The target, a putative zinc ribbon domain-containing protein: MKCESCGMPMGKPEDYGAGKVGNKYCRYCTDPKGNLKSREEVRRGWAQFVMKTTGKSQEEAEKSIDAEMKRMPAWKS

The starting binder, a nanobody numbered sequentially along its chain: EVQLVESGGGLVQAGGSLRLSCAASGFDFEGSYMGWYRQAPGKQRVVVASILDEDRISYPDSVKGRFTISRDNAKNTVYLQMNSLKPEDTAVYYCAKLDYSPSEDDHWGQGTQVTVSS

Predicted structure:
């Protein structure tokens, strides 16, 4: 299963928001109760991780994240 | 205890190839983001490849098309295939276990030296 907010794979119960298998969102995109965080909170955390894993600047990371978020079920407009 | 042990470094002529290996233990390897970083003398440590799975692989432009990261989950091992090496690729290469949370520390190996002579 993949997170409908960020696309991260969820293979184990602890990957799901609040450890609840069947939650559409992963532990990184949810608060401690398993509810989806705000778009801004998800964007910020995602961008920081993209910078770490890709070496992109903050501007480049945010640009790519905005494009990805538009395609995610949670955020598509 | 997270342990990451790099191997495969050495001296190679420009245009040559090397394959680095990183043996991992002490954590859920299959579910973890892994990366290769390098640090040249006097420079900051920078990412050269990262991987979660077949769909989540990334490279900076400076090495794209020349470096390939892969993982073997049965062996708890991450690899970096480096082709068409250039003198500017000379650095200590580090294997890393990457945490998505900014408040958690990443874990690093001791590094393996790669030296590319012209």
């Amino acid at each position: 299963m993949k997170c409908e907010s960020c696309g991260m794979p969820m293979g184990k119960p602890e990957d799901y928001g609040a450890g609840k298998v069947g939650n559409k969102y992963c532990r990184y995109c949810t608060d401690p109760k398993g509810n989806l965080k705000s778009r801004e909170e998800v964007r910020r955390g995602w961008a920081q991780f993209v910078m770490k894993t890709t070496g992109k600047s903050q501007e480049e990371a945010e640009k790519s994240i905005d494009a990805e978020m538009k395609r995610m079920p949670a955020w598509k407009s | 205890e997270v342990q990451l042990v790099e191997s495969g470094g050495g001296l190679v002529q420009a245009g040559g190839s090397l394959r680095l290996s990183c043996a991992a233990s002490g954590f859920d390897f299959e579910g973890s983001y892994m990366g290769w970083y390098r640090q040249a003398p006097g420079k900051q440590r920078v990412v050269v490849a990262s991987i979660l799975d077949e769909d989540r692989i990334s490279y900076p432009d400076s090495v794209k098309g020349r470096f390939t990261i892969s993982r073997d989950n049965a062996k708890n091992t991450v690899y970096l295939q480096m082709n068409s090496l250039k003198p500017e690729d000379t650095a200590v290469y580090y294997c890393a276990k990457l945490d998505y949370s900014p408040s958690e520390d990443d874990h690093w190996g001791q590094g393996t030296q790669v030296t590319v002579s012209s």

The site combined the target's strand residues Gly7, Met8 and Pro9 with a helical surface bearing Tyr28, Trp46, Phe49, Lys52, Thr53 and Thr54. The nanobody met it with its framework and all three binding loops (CDRs), and CDR1 also approached the target's charged Lys12 and Glu14. Every structure and outcome here was computed, and none was measured in an assay.

The first trial swapped the binder's leucine 98 to arginine, in CDR3, and was predicted to bind worse than the start. Leucine had rested against the target's Lys52, whereas arginine could not be placed reliably. Repulsion between positive charges is a plausible but uncertain explanation.

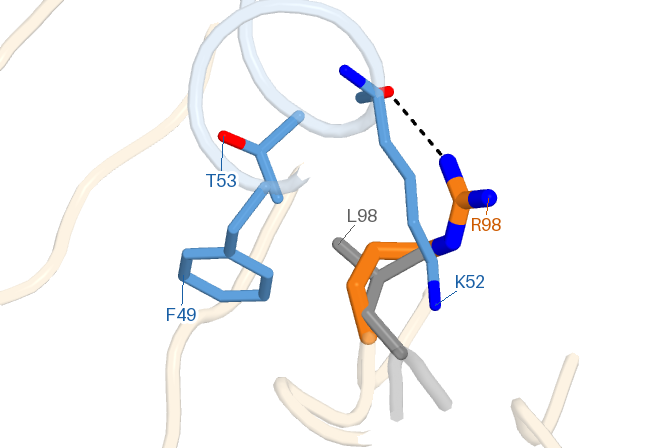
Leucine 98 (old side chain, gray) to arginine (new, orange), with the target's Phe49, Lys52 and Thr53 (blue). These views use one predicted model apiece and draw its polar contacts as dashes; the description keeps to bonds found in a majority of the models.

Swapping aspartate 53 to phenylalanine, in CDR2, left the prediction about the same, so the start remained the running best. The ring turned a glancing contact with the target's Pro9 into a fuller one, to no evident benefit.

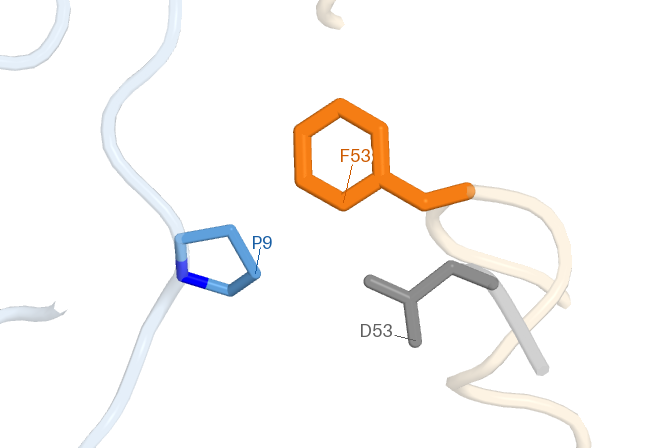
Aspartate 53 to phenylalanine, beside the target's Pro9.

In CDR1, aspartate 28 to lysine made little predicted difference and was not kept. Aspartate had formed a salt bridge with the target's Lys12 while lying near the like-charged Glu14. Lysine paired with Glu14 instead, apparently trading one bridge for a comparable one.

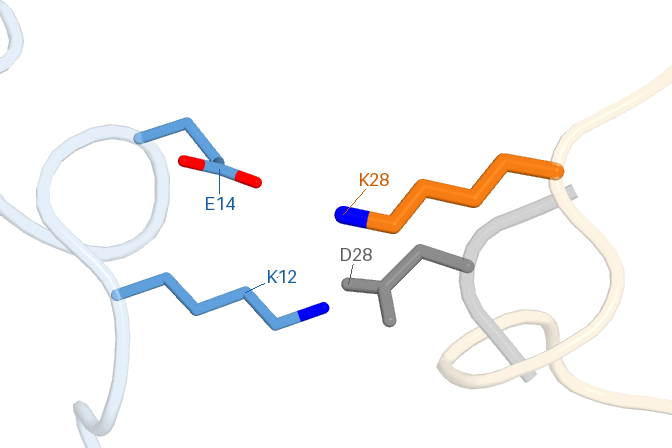
Aspartate 28 to lysine, with the target's Lys12 and Glu14.

Tyrosine 100 to arginine, in CDR3, was predicted to boost binding and gave a new running best. Tyrosine had lain against the target's Tyr28 and Phe49 and hydrogen-bonded to the backbone of Trp46. Arginine gave up that bond but touched all three residues and reached the target's Cys6. Its long chain and flat, charged tip may suit these aromatic surroundings. The binder's Asp28 and Ser101 also settled against the target's Lys12 and Tyr28, respectively.

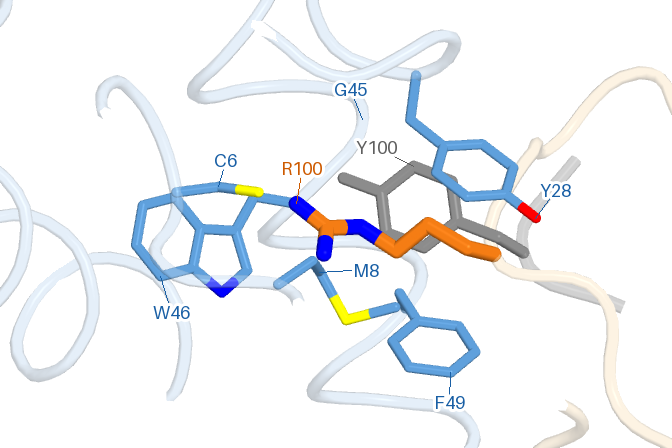
Tyrosine 100 to arginine, among the target's Cys6, Tyr28, Trp46 and Phe49.

Changing arginine 100 to histidine came out behind in the prediction. The shorter side chain kept the target's Tyr28 and Phe49 and added Met8, which apparently did not make up for losing Cys6 and Trp46.

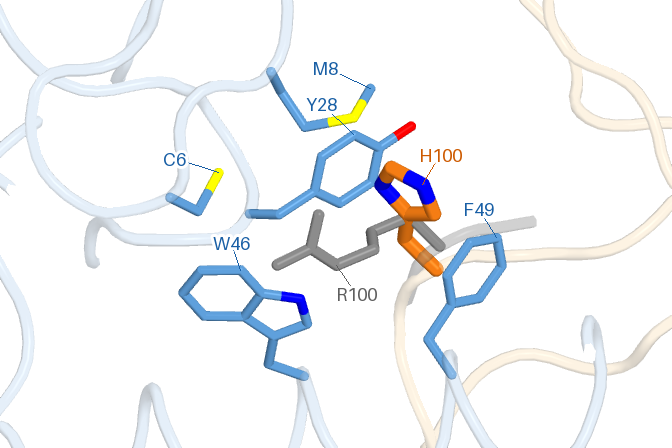
Arginine 100 to histidine, with the target's Cys6, Met8, Tyr28, Trp46 and Phe49.

With leucine 52 to phenylalanine, in CDR2, the design was expected to be a stronger binder, and the swap joined Arg100 in the running best. Leucine had touched only the target's Pro9, while phenylalanine spanned Met8 too. The broader ring probably covered this nonpolar stretch of strand more fully.

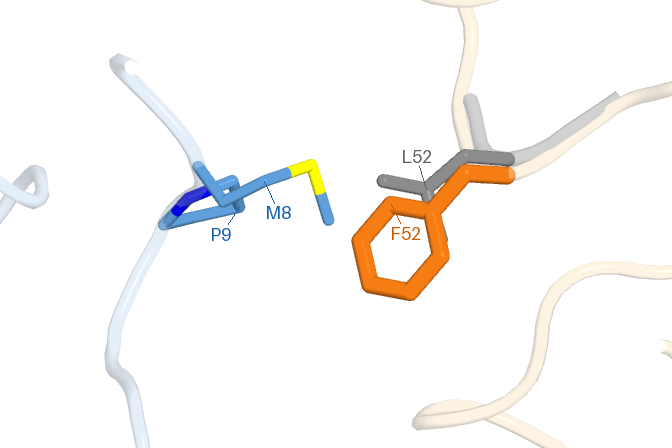
Leucine 52 to phenylalanine, beside the target's Met8 and Pro9.

Aspartate 99 to glutamate, in CDR3, came out about level in the prediction and was set aside. Both residues hydrogen-bonded to the target's Lys52 through their own backbone, an interaction that need not depend on side-chain length.

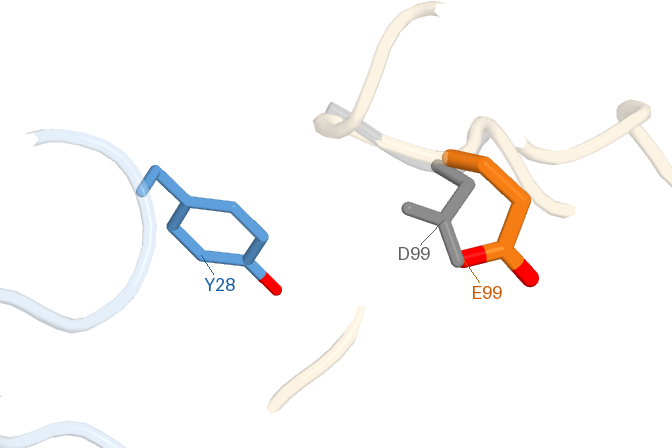
Aspartate 99 to glutamate, with the target's Tyr28.

Returning arginine 100 to tyrosine was predicted to diminish binding. Tyrosine contacted the target's Tyr28, Trp46 and Phe49 but missed Cys6, which arginine had reached. Arginine no longer touched Trp46 in the running best, making Cys6 the likelier source of its advantage.

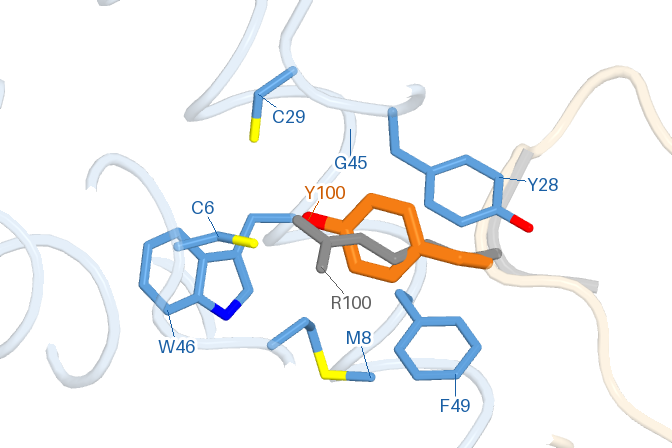
Arginine 100 to tyrosine, among the target's Cys6, Tyr28, Trp46 and Phe49.

The swap of aspartate 28 to leucine was expected to give a weaker binder. The salt bridge to the target's Lys12 vanished, and leucine merely grazed Glu14. The binder's Phe52 also lost the target's Met8, and its Arg56 lost a hydrogen bond to the target's Gly7. Since lysine had been tolerated, this position seemed to need a charge of either sign.

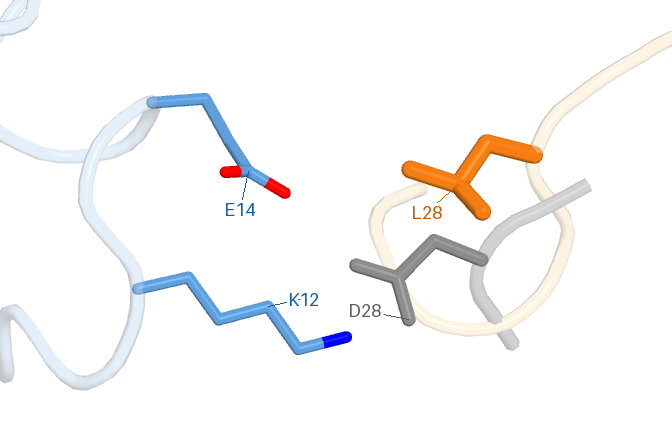
Aspartate 28 to leucine, with the target's Lys12 and Glu14.

A trial of arginine 100 to serine came out far behind in the prediction. Serine still touched the target's Tyr28 and Phe49, even hydrogen-bonding to Tyr28, but fell short of Cys6. CDR2 also lost the Phe52 contact with the target's Met8 and the Arg56 bond to its Gly7, suggesting a wider loosening.

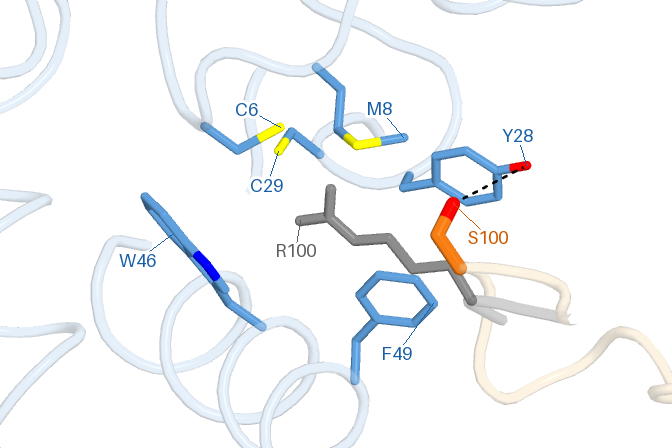
Arginine 100 to serine, with the target's Cys6, Tyr28 and Phe49.

The variant carrying arginine 56 to glycine, in CDR2, was predicted to bind worse. Despite lying near the target's positive Lys2, arginine had bonded to the Gly7 backbone and leaned on Pro9. Glycine made no lasting contact, and the binder's Phe52 and Arg100 lost the target's Met8 and Cys6, respectively. These losses apparently outweighed any relief from repulsion.

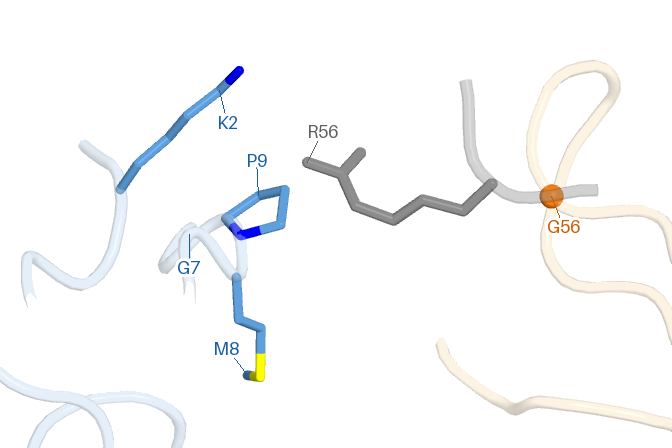
Arginine 56 to glycine, with the target's Lys2, Gly7, Met8 and Pro9.

Predicted binding was essentially unchanged by aspartate 99 to serine, which was not carried forward. The binder's backbone still bonded to the target's Lys52. A salt bridge appeared between the binder's Glu104 and the target's Arg27, but brought no clear gain.

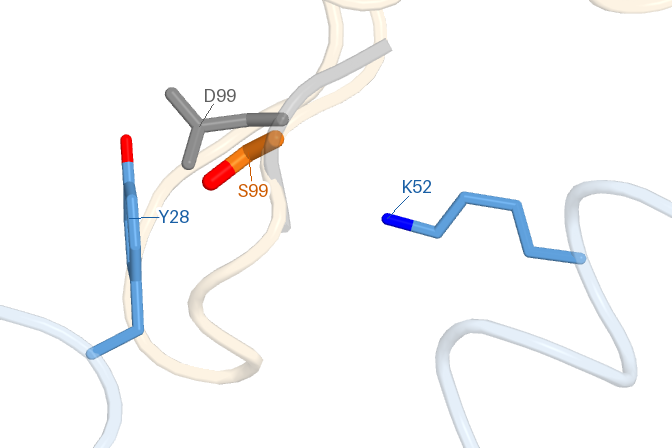
Aspartate 99 to serine, with the target's Tyr28 and Lys52.

Leucine 98 to proline came out ahead in the prediction and entered the running best alongside Phe52 and Arg100. Where leucine had met only the target's Lys52, proline's compact ring fitted against Phe49, Lys52 and Thr53. Proline also restricts the backbone, which may have steadied CDR3.

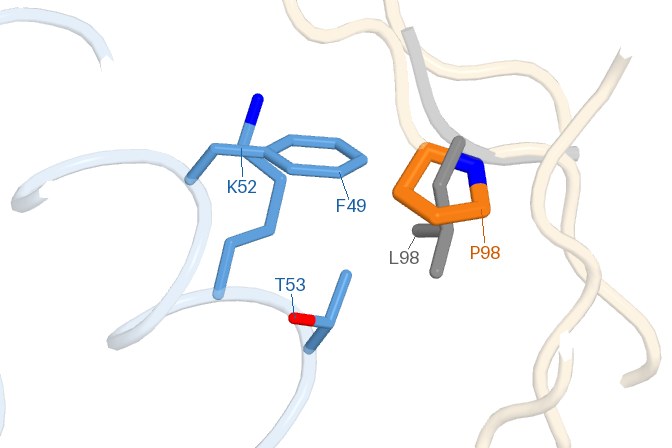
Leucine 98 to proline, beside the target's Phe49, Lys52 and Thr53.

Swapping arginine 100 to asparagine was predicted to diminish binding. Asparagine retained the target's Tyr28 and Phe49 but, like tyrosine, histidine and serine, missed Cys6. Reach seemed important, although these swaps could not separate it from arginine's charge.

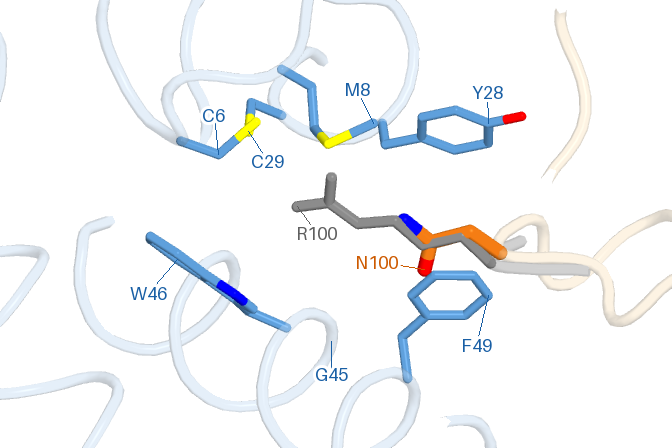
Arginine 100 to asparagine, with the target's Cys6, Tyr28 and Phe49.

After the swap of phenylalanine 52 to glutamate, the design was expected to be a much weaker binder. The ring had covered the target's Met8 and Pro9, but glutamate held neither, probably because a charged group is poorly suited to that nonpolar surface. The binder's Tyr33 and Arg56 lost Met8 too, and a new contact between its Pro102 and the target's Gly45 did not compensate.

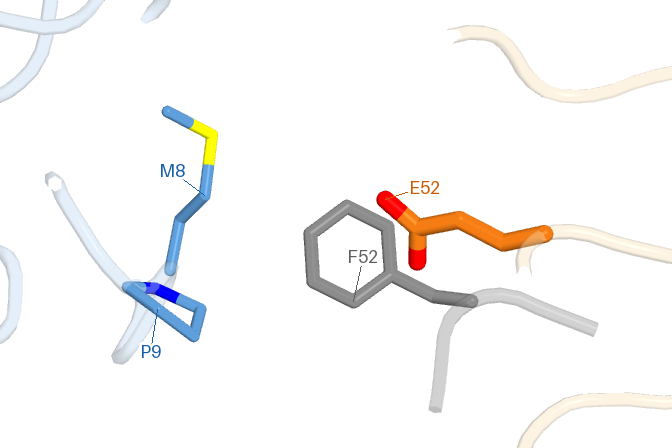
Phenylalanine 52 to glutamate, beside the target's Met8 and Pro9.

With phenylalanine 52 to glycine, the nanobody was predicted to bind far worse. This position again let go of the target's Met8 and Pro9, and the binder's Tyr33 again lost Met8. Because glycine adds no charge, removing the nonpolar bulk appeared sufficient to cause a large drop.

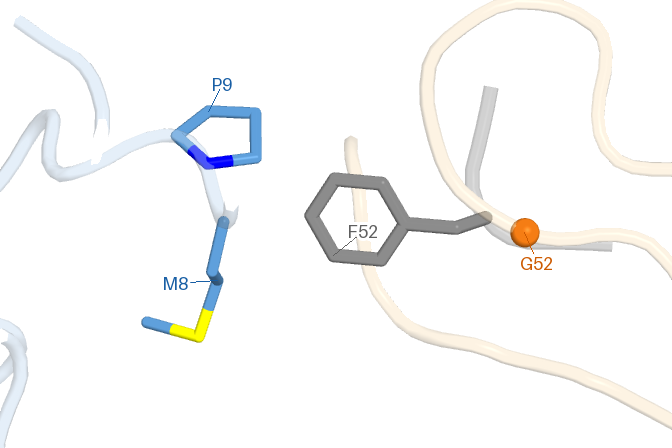
Phenylalanine 52 to glycine, with the target's Met8 and Pro9.

In CDR3, serine 101 to tryptophan was predicted to diminish binding sharply. Tryptophan kept serine's contact with the target's Tyr28 and added Gly45, while the binder's Arg56 slipped off the target's Met8. The contacts alone do not explain so large a loss, though the bulky ring may have been hard to accommodate.

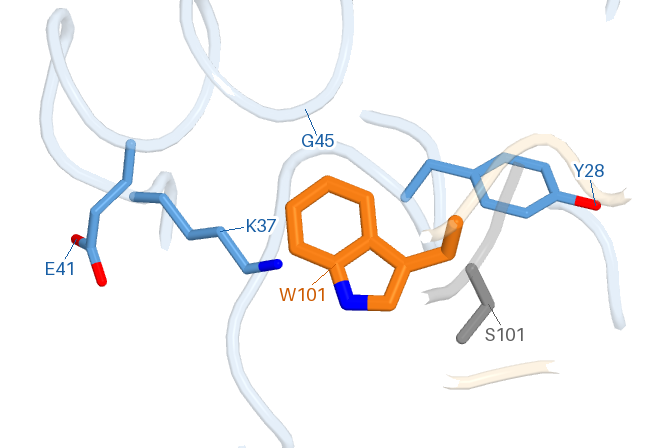
Serine 101 to tryptophan, with the target's Tyr28, Lys37, Glu41 and Gly45.

Tyrosine 33 to asparagine, in CDR1, came out far behind in the prediction. Tyrosine had bridged the target's strand and helix by touching Met8 and Phe49, whereas asparagine reached only Phe49. The binder's Phe52 also parted from the target's Met8 and Pro9, and its Asp28 no longer pressed against the target's Lys12. The tyrosine ring may therefore have supported contacts beyond its own.

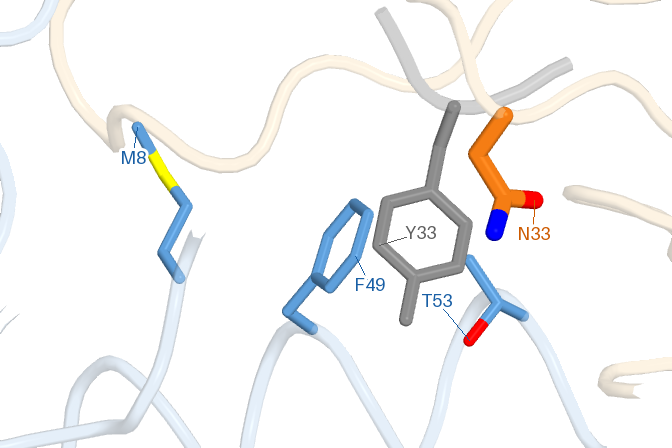
Tyrosine 33 to asparagine, with the target's Met8, Phe49 and Thr53.

Changing arginine 56 to isoleucine was expected to make a far weaker binder. Isoleucine's shorter side chain cannot donate a hydrogen bond, and it kept none of arginine's contacts with the target's Gly7, Met8 and Pro9. The binder's Tyr33 and Phe52 lost Met8 as well, suggesting that the hold on the whole strand had slackened.

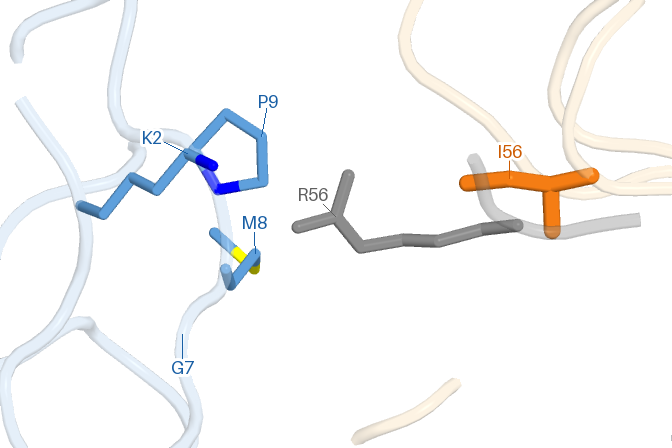
Arginine 56 to isoleucine, with the target's Lys2, Gly7, Met8 and Pro9.

The best design overall combined leucine 52 to phenylalanine, leucine 98 to proline and tyrosine 100 to arginine. It was predicted to bind far better than the start, with a confidently modelled interface.

Its sequence: EVQLVESGGGLVQAGGSLRLSCAASGFDFEGSYMGWYRQAPGKQRVVVASIFDEDRISYPDSVKGRFTISRDNAKNTVYLQMNSLKPEDTAVYYCAKPDRSPSEDDHWGQGTQVTVSS

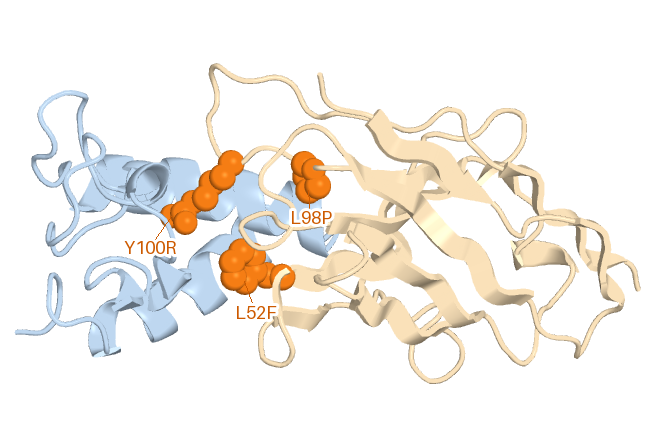
The final complex, with the target pale blue, the binder pale orange and the side chains that differ from the start as orange spheres.

Against this target, the predictions favored covering the Met8 and Pro9 strand with aromatic rings at binder positions 33 and 52, joined by an arginine at 56 that bonded to the target's Gly7 backbone. In CDR3 they favored proline at 98, against the target's Phe49, Lys52 and Thr53, and arginine at 100, reaching Tyr28, Phe49 and Cys6. Binder position 28 accepted either charge, and position 99, working through its backbone, tolerated both replacements. The binder's Tyr37, Val47, Ser50, Ser58 and Asp106 held the target's Lys52 to Thr54 stretch but were never varied.

The predictions argued against glycine or glutamate at binder position 52, asparagine at 33, glycine or isoleucine at 56, leucine at 28, arginine at 98, tryptophan at 101 and every alternative to arginine tried at 100. Each of the largest predicted losses cost another binder residue its contact with the target's Met8, so the predictions favored swaps that left this shared contact intact.